# Fitting a Minibinder to an OB-Fold Protein

A tyrosine sat on one of the target's strands, offering a broad ring to pack against and a hydroxyl for hydrogen bonds. It belonged to a Zn-ribbon domain-containing OB-fold protein from Actinomycetota.

Here was the target: MMKMDDWREKQELLVMDGRIKVPYRWFAGEVGTRYLESLRDQGVFLGTRCPQCGIVYHIPRRNCPDCFEECSEWVELGREGTLESYTVVRKHHPQLSVLPLPYGYGIIKLDGADTGFLHLIGEFDEEDLAVGARVEAVFSDAREGNILDVKYFRPTGGVE

And here was our starting minibinder, 64 residues long: GYFEEILKELYDEVEDEDDKDNVQFLINVFRNYKDISYFYLLYMIELMLKSIFGGFHFDFDFDQ

Predicted complex (target, then binder):
């Protein structure tokens, strides 16, 4: 019956607030909390691997959607990845003045992960953005245990 | 799913082509990554919608 890792027993669960038409609050859950704590405390991206099919999920999953098995193995991932798709925001908006215009959103597949995830893109010339471009994470100096502890990904200067 | 339909309705409502392209990007993300941990996906979708549509506001706070 010792299937729980020590990290779950010591975990204080994080809560993220979100608002889309209906006032709901999202709980990160045990897996999400460990993920966010690793980003906050160590600057490390974690994934989880399905023991059956071997897929390494980032963002980590508790259960494999294909095999329905618990993804019990945690995997450290790279801080660099490949840009799989993106869009560029060229119009203001002042409510999210996190990045100067233009900034982007992209699907990034981190080295070591088999899945991509959505995040911000910054510090680019648009000629450096392309499907297949190499990108690297830029971490906040003042981390709080949320998704924006990674400020954005930026091109590393290479395409392909 | 529910959020994909909201995004499709938003796509039909916007007129600017850059905004349509950005909403289409969000639709594609939601279709291809609906199995990602729910807290991360919805937080990022909310962030993107606010950044694209500064005058549009979605409240999505599951409290209790």
């Amino acid at each position: 019956m010792m299937k729980m890792d020590d990290w779950r027993e010591k975990q204080e669960l994080l809560v993220m607030d979100g608002r889309i038409k209906v006032p709901y609050r999202w709980f990160a859950g045990e897996v999400g909390t460990r993920y966010l704590e690793s980003l906050r405390d160590q600057g490390v991206f974690l994934g989880t691997r399905c023991p059956q099919c071997g897929i390494v999920y980032h963002i980590p999953r508790r259960n494999c959607p294909d095999c329905f098995e618990e993804c019990s193995e945690w995997v450290e991932l790279g801080r660099e990845g490949t840009l799989e798709s993106y869009t560029v925001v060229r119009k203001h908006h002042p409510q999210l003045s996190v990045l100067p215009l233009p900034y982007g959103y992209g699907i990034i597949k981190l080295d070591g992960a088999d899945t991509g995830f959505l995040h911000l893109i910054g510090e680019f010339d648009e000629e450096d953005l392309a499907v297949g471009a190499r990108v690297e994470a830029v971490f906040s100096d003042a981390r709080e245990g949320n998704i924006l502890d990674v400020k954005y990904f930026r091109p590393t200067g290479g395409v392909e | 799913g529910y959020f994909e339909e909201i995004l499709k309705e938003l796509y039909d409502e916007v007129e600017d082509e850059d905004d349509k392209d950005n909403v289409q990007f969000l639709i594609n993300v939601f279709r291809n990554y609906k199995d990602i941990s729910y807290f991360y996906l919805l937080y990022m979708i909310e962030l993107m919608l606010k950044s694209i549509f500064g005058g549009f506001h979605f409240d999505f706070d599951f409290d209790q």

Every structure and outcome you will meet came from a model's prediction, and none was measured at the bench.

At the start, the binder's second and third helices met that tyrosine, target Tyr105, while its tail lay along target Lys21 to Trp26. Each round made swaps in the binder, always on the best design so far, and was judged against that design.

## Round 1

We began in the tail with Phe58Asn and Phe60Met, and predicted binding was essentially unchanged. Binder Phe60 had packed against target Tyr24 and Trp26 and shared a backbone hydrogen bond with Val22. Methionine kept none of this in a shifted pose, and position 58 had no lasting contact either way. The starting design stayed.

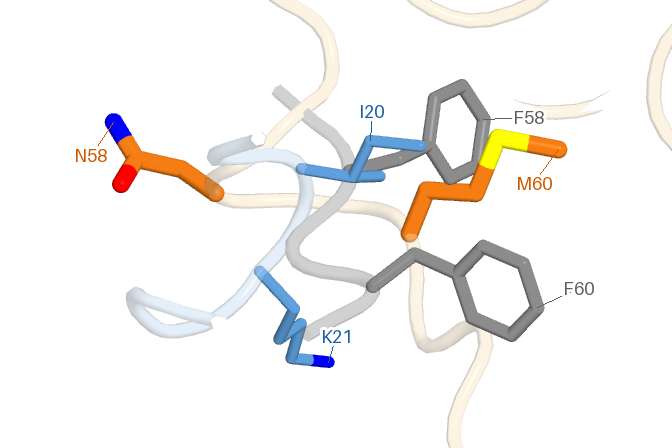
Phe58Asn and Phe60Met near target Ile20 and Lys21, with the old binder overlaid on the new pose, old side chains gray, new ones orange and target residues blue. These views use one predicted model apiece and draw its polar contacts as dashes; only those that persist from model to model count as bonds in the text.

## Round 2

Asp59Pro and Asp61Val left the design about level by the score. Binder position 59 lost its contact with target Lys21 and its backbone hydrogen bond to Val22, while position 61 left target Tyr24. These tail contacts apparently mattered little. Neither swap was kept.

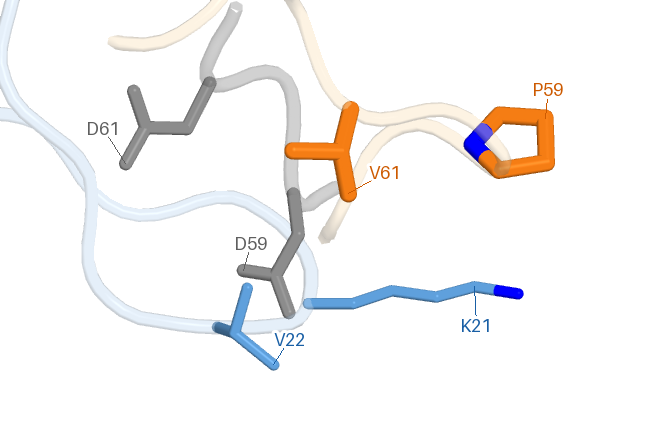
Asp59Pro and Asp61Val near target Lys21 and Val22, with the old binder overlaid on the new pose.

## Round 3

With Leu47Phe and Phe62Leu, the design was about as likely to bind, by the model. Binder Leu47 had touched target Leu96 and Leu120, with a backbone hydrogen bond to Tyr105; phenylalanine met target Leu148 instead, perhaps an even hydrophobic trade. The pose moved, and position 62 left target Tyr24 and Trp26. Both swaps were dropped.

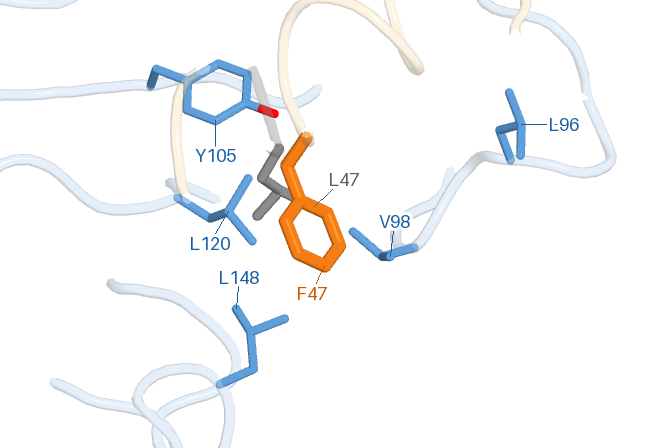
Leu47Phe among target Leu96, Tyr105, Leu120 and Leu148.

## Round 4

Ile36Met and Tyr40Phe were predicted to stabilize the complex. In the loop before helix 3, binder Ile36 had only grazed target Arg61 and Gly116, whereas the longer methionine packed against Ile107 and Phe117.

Without its hydroxyl, binder position 40 lost hydrogen bonds to target His119 and the Leu118 backbone, and the ring settled among Leu36, Ile59 and Ile147. Such oily neighbors plausibly suited phenylalanine. The shifted pose also brought binder Leu41 onto target Leu118. Both swaps went forward, with no way to divide the credit.

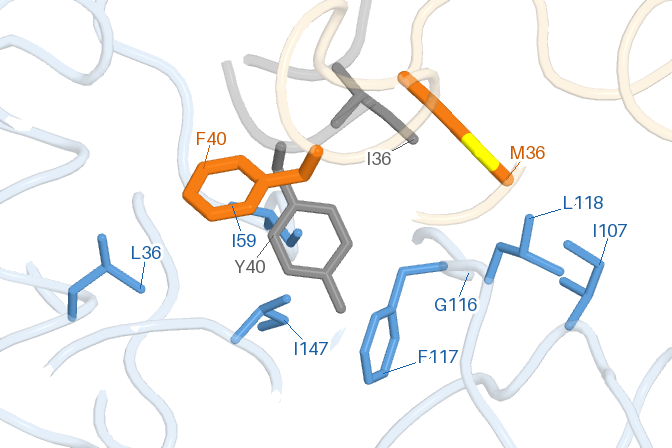
Ile36Met and Tyr40Phe with target Leu36, Ile59, Ile107, Phe117 and Ile147.

## Round 5

Next came Phe25Tyr and Phe39Leu, and predicted binding was reduced. On helix 2, the new tyrosine gained hydrogen bonds to target Ser85 but lost Leu118. On helix 3, position 39 moved from target Phe27 to Trp26. As the pose shifted, binder Phe40 and Leu41 lost target Ile147 and Leu118, so lost packing may have outweighed the new bonds. Neither swap stayed.

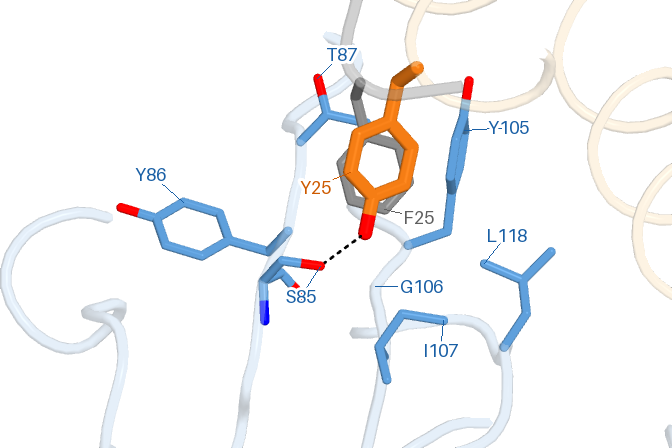
Phe25Tyr beside target Ser85, Tyr86, Thr87, Tyr105 and Leu118.

## Round 6

Phe53Met with Phe60Val was far inferior by the score and was discarded. Binder Phe53, on helix 3, had only brushed target His93, and Phe60 by now only brushed target Ile20. The model could not place the variant reliably, and such faint contacts did not explain why.

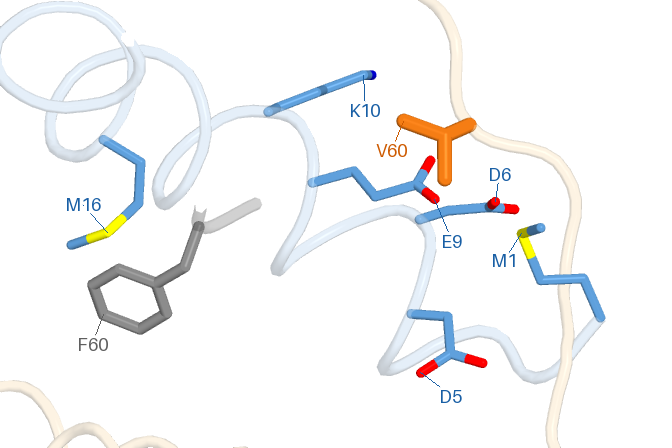
Phe60Val overlaid on the earlier pose, with target Met1, Asp5, Glu9 and Met16.

## Round 7

Phe3Tyr and Tyr33Leu left predicted binding about the same. Binder position 3, on helix 1, had no consistent contact before or after. In the loop, leucine kept the packing against target Ile107 but could not make tyrosine's hydrogen bond to Glu84, suggesting that bond was dispensable. The pair was set aside.

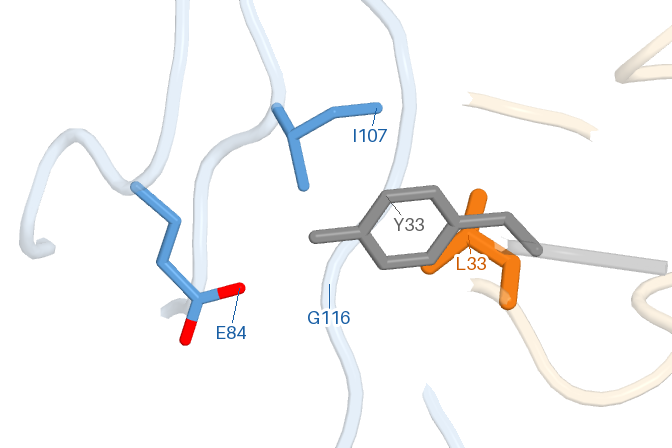
Tyr33Leu with target Glu84, Ile107 and Gly116.

## Round 8

Phe3Met and Val14Ile made the design less likely to bind, by the model. Neither the helix 1 position nor the loop position engaged the target steadily, before or after, so the contacts offered no explanation. Both swaps were dropped.

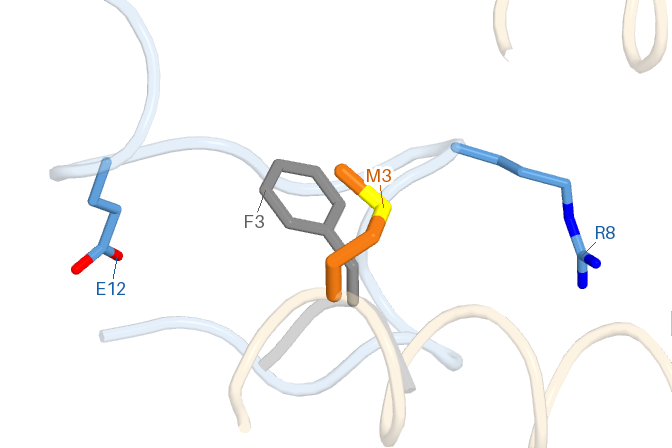
Phe3Met with target Arg8 and Glu12.

## Round 9

After Asp16Glu and Phe60Leu, the complex was predicted to be about as stable. Binder Asp16, in a loop, had formed a salt bridge with target Lys91; glutamate kept the charge but hardly touched it in the shifted pose. Position 60 lost its light contact with target Ile20. Neither swap was retained.

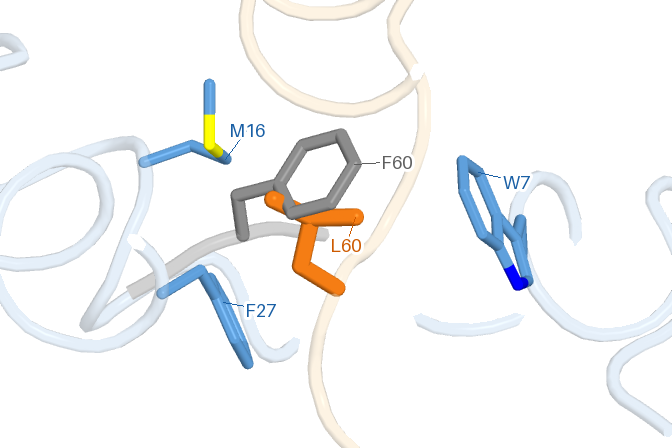
Phe60Leu with target Trp7, Met16 and Phe27, the old binder overlaid on the new pose.

## Round 10

A single swap, Ser51Glu, was predicted to destabilize the complex. On helix 3, serine had hydrogen-bonded to target Tyr103, whereas glutamate merely skimmed His93, Leu96, Tyr103 and Tyr105. The pose moved, and binder Asp35 lost target Arg61 and Pro65. A long, charged side chain probably fitted this partly hydrophobic spot poorly. Serine stayed.

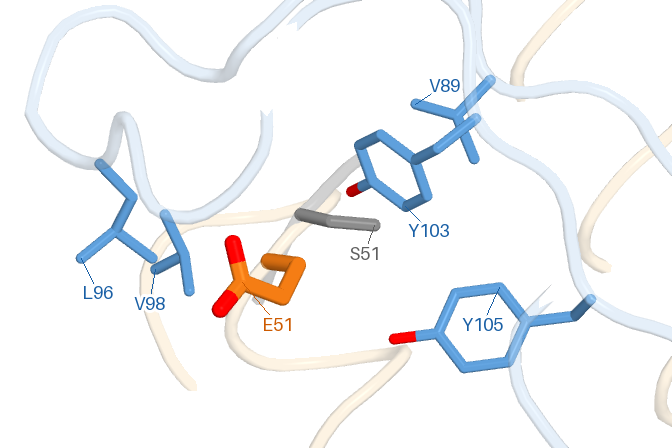
Ser51Glu among target Leu96, Val98, Tyr103 and Tyr105.

## Round 11

Ser37His with Met48Ala was superior by the score. In the loop, binder Ser37 had scarcely reached target Arg61, while histidine packed against Ile59. On helix 3, alanine still touched target Tyr105, though the backbone hydrogen bond from Met48 was gone. Added bulk in one place and less in another may have let the binder reseat itself. Both swaps were carried forward.

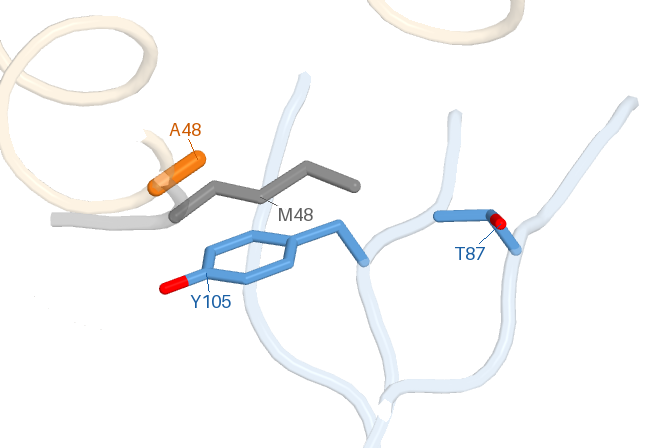
Met48Ala beside target Thr87 and Tyr105.

## Round 12

Phe39Tyr, on its own, improved predicted binding. Binder Phe39 had by then come to rest on target Trp26; tyrosine packed against Met16, Phe27 and Ala28, and binder Phe40 picked up target Tyr35. No hydrogen bond appeared for the hydroxyl, so broader packing seemed the likelier reason. The swap was kept.

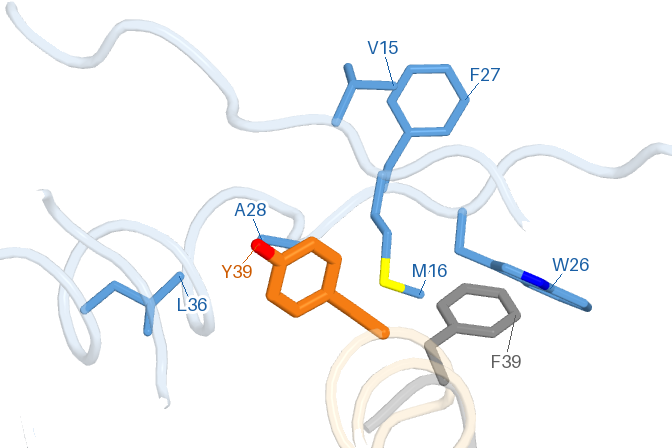
Phe39Tyr with target Met16, Trp26, Phe27 and Ala28.

## Round 13

With Asp21Glu and Phe60Tyr, predicted binding held roughly steady. On helix 2, aspartate had grazed target Thr87, and glutamate grazed Arg90 as well. Binder position 60, which now lacked a regular partner, gained packing against target Ile20, to no evident benefit. Neither swap went forward.

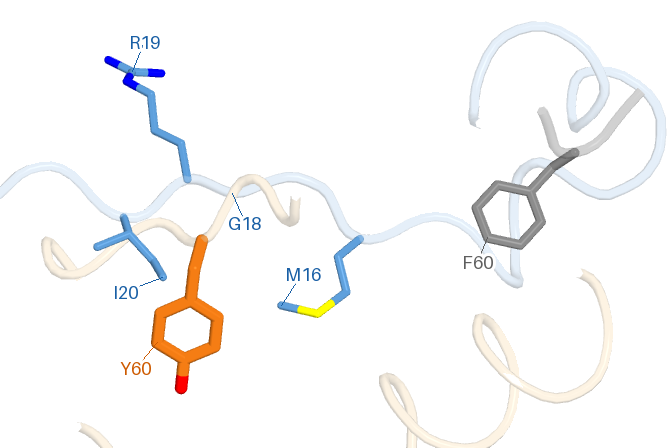
Phe60Tyr near target Arg19 and Ile20, with the old binder overlaid on the new pose.

## Round 14

Phe3Met and Phe25Leu made the design far less likely to bind, by the model, and were rejected. Binder Phe25 had lain across target Ser85, Tyr86, Thr87, Tyr105, Gly106 and Leu118, while Phe3 had no steady partner. No trustworthy pose emerged. Leucine may have been unable to cover those strands as a flat ring did, although Phe3Met could have contributed.

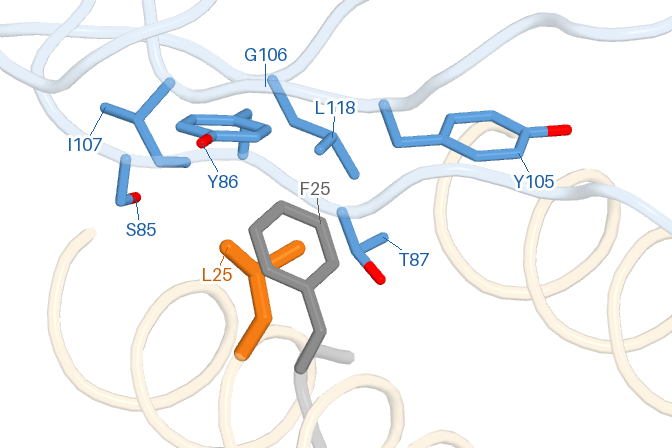
Phe25Leu with target Ser85, Tyr86, Thr87 and Tyr105.

## Round 15

Phe25Gln and Phe53Gly sharply reduced predicted binding, leaving the pose uncertain. Glutamine put a polar amide where the ring had covered the target's strands. Glycine removed the side chain near target His93 and may have loosened helix 3. Either could have done the damage, and both were discarded.

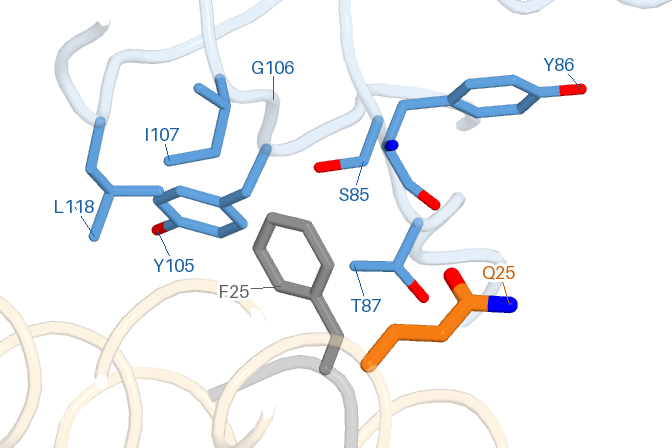
Phe25Gln overlaid on the earlier pose, with target Tyr86, Tyr105, Gly106 and Leu118.

## Round 16

Phe25Leu with Met36Ala was predicted to destabilize the complex greatly, and the binder could not be placed with confidence. The ring on the target's strands was gone, as was the methionine against target Phe117. Suspicion of position 25 grew, though it had not been changed alone. Both swaps were dropped.

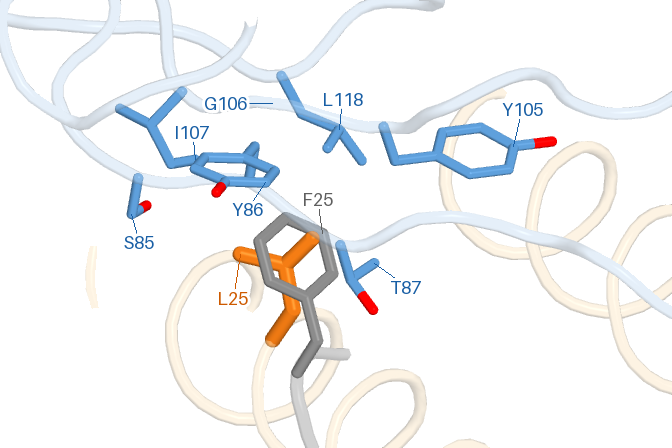
Phe25Leu beside target Thr87, Tyr105, Gly106 and Leu118.

## Round 17

Tyr33Ser and Asp35Tyr made the design more likely to bind, by the model. Serine gave up the contacts with target Glu84 and Ile107. Binder Asp35 had touched target Pro65 and made a backbone hydrogen bond to Arg61, but sat near the like charge of Asp66. Tyrosine instead hydrogen-bonded to target Asp66 and packed against it, Tyr57, Pro65 and Thr115. Trading repulsion for attraction plausibly helped, though neither swap was tested alone. Both were kept.

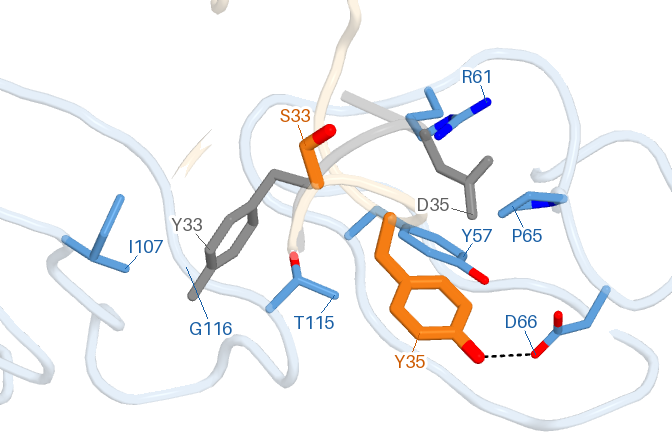
Tyr33Ser and Asp35Tyr with target Tyr57, Pro65, Asp66, Ile107 and Thr115.

## The design and its target

That round gave the overall best, far superior to the start by the score, with a confidently predicted interface. It carried Tyr33Ser, Asp35Tyr, Ile36Met, Ser37His, Phe39Tyr, Tyr40Phe and Met48Ala.

Its sequence was: GYFEEILKELYDEVEDEDDKDNVQFLINVFRNSKYMHYYFLLYMIELALKSIFGGFHFDFDFDQ

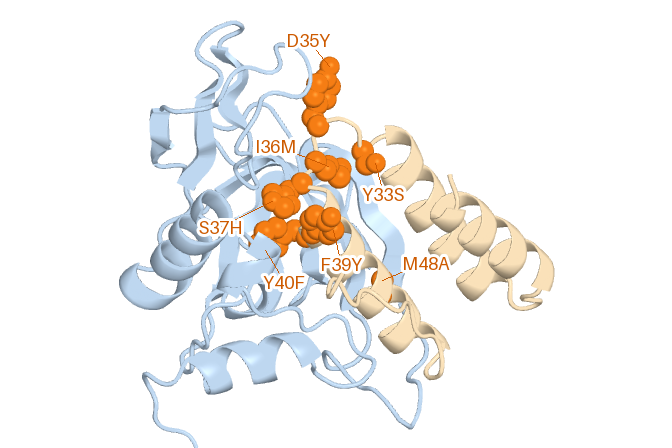
The whole final complex, target pale blue and binder pale orange, with side chains that differ from the start as orange spheres.

So what did this target want? The predictions favored phenylalanine at binder position 25, over the strands around target Tyr105, and another at 40, among target Leu36, Ile59 and Ile147. They favored tyrosine at 39, the only gain traced to a single swap, and a loop presenting sizable side chains for packing: Tyr35, Met36 and His37. Along helix 3, binder Leu41, Met44 and Leu47 supplied hydrophobic contact, while small Ala48 and Ser51 met the target's tyrosines. Binder Asp16, Asp18 and Lys34 added salt bridges to target Lys91, Arg90 and Asp66, respectively.

The predictions argued against glutamate at binder position 51 and, from paired swaps only, against replacing Phe25 or Phe53 or leaving an acid beside target Asp66. Reworking the tail brought no predicted gain; the favored changes lay in helix 3 and the loop leading into it.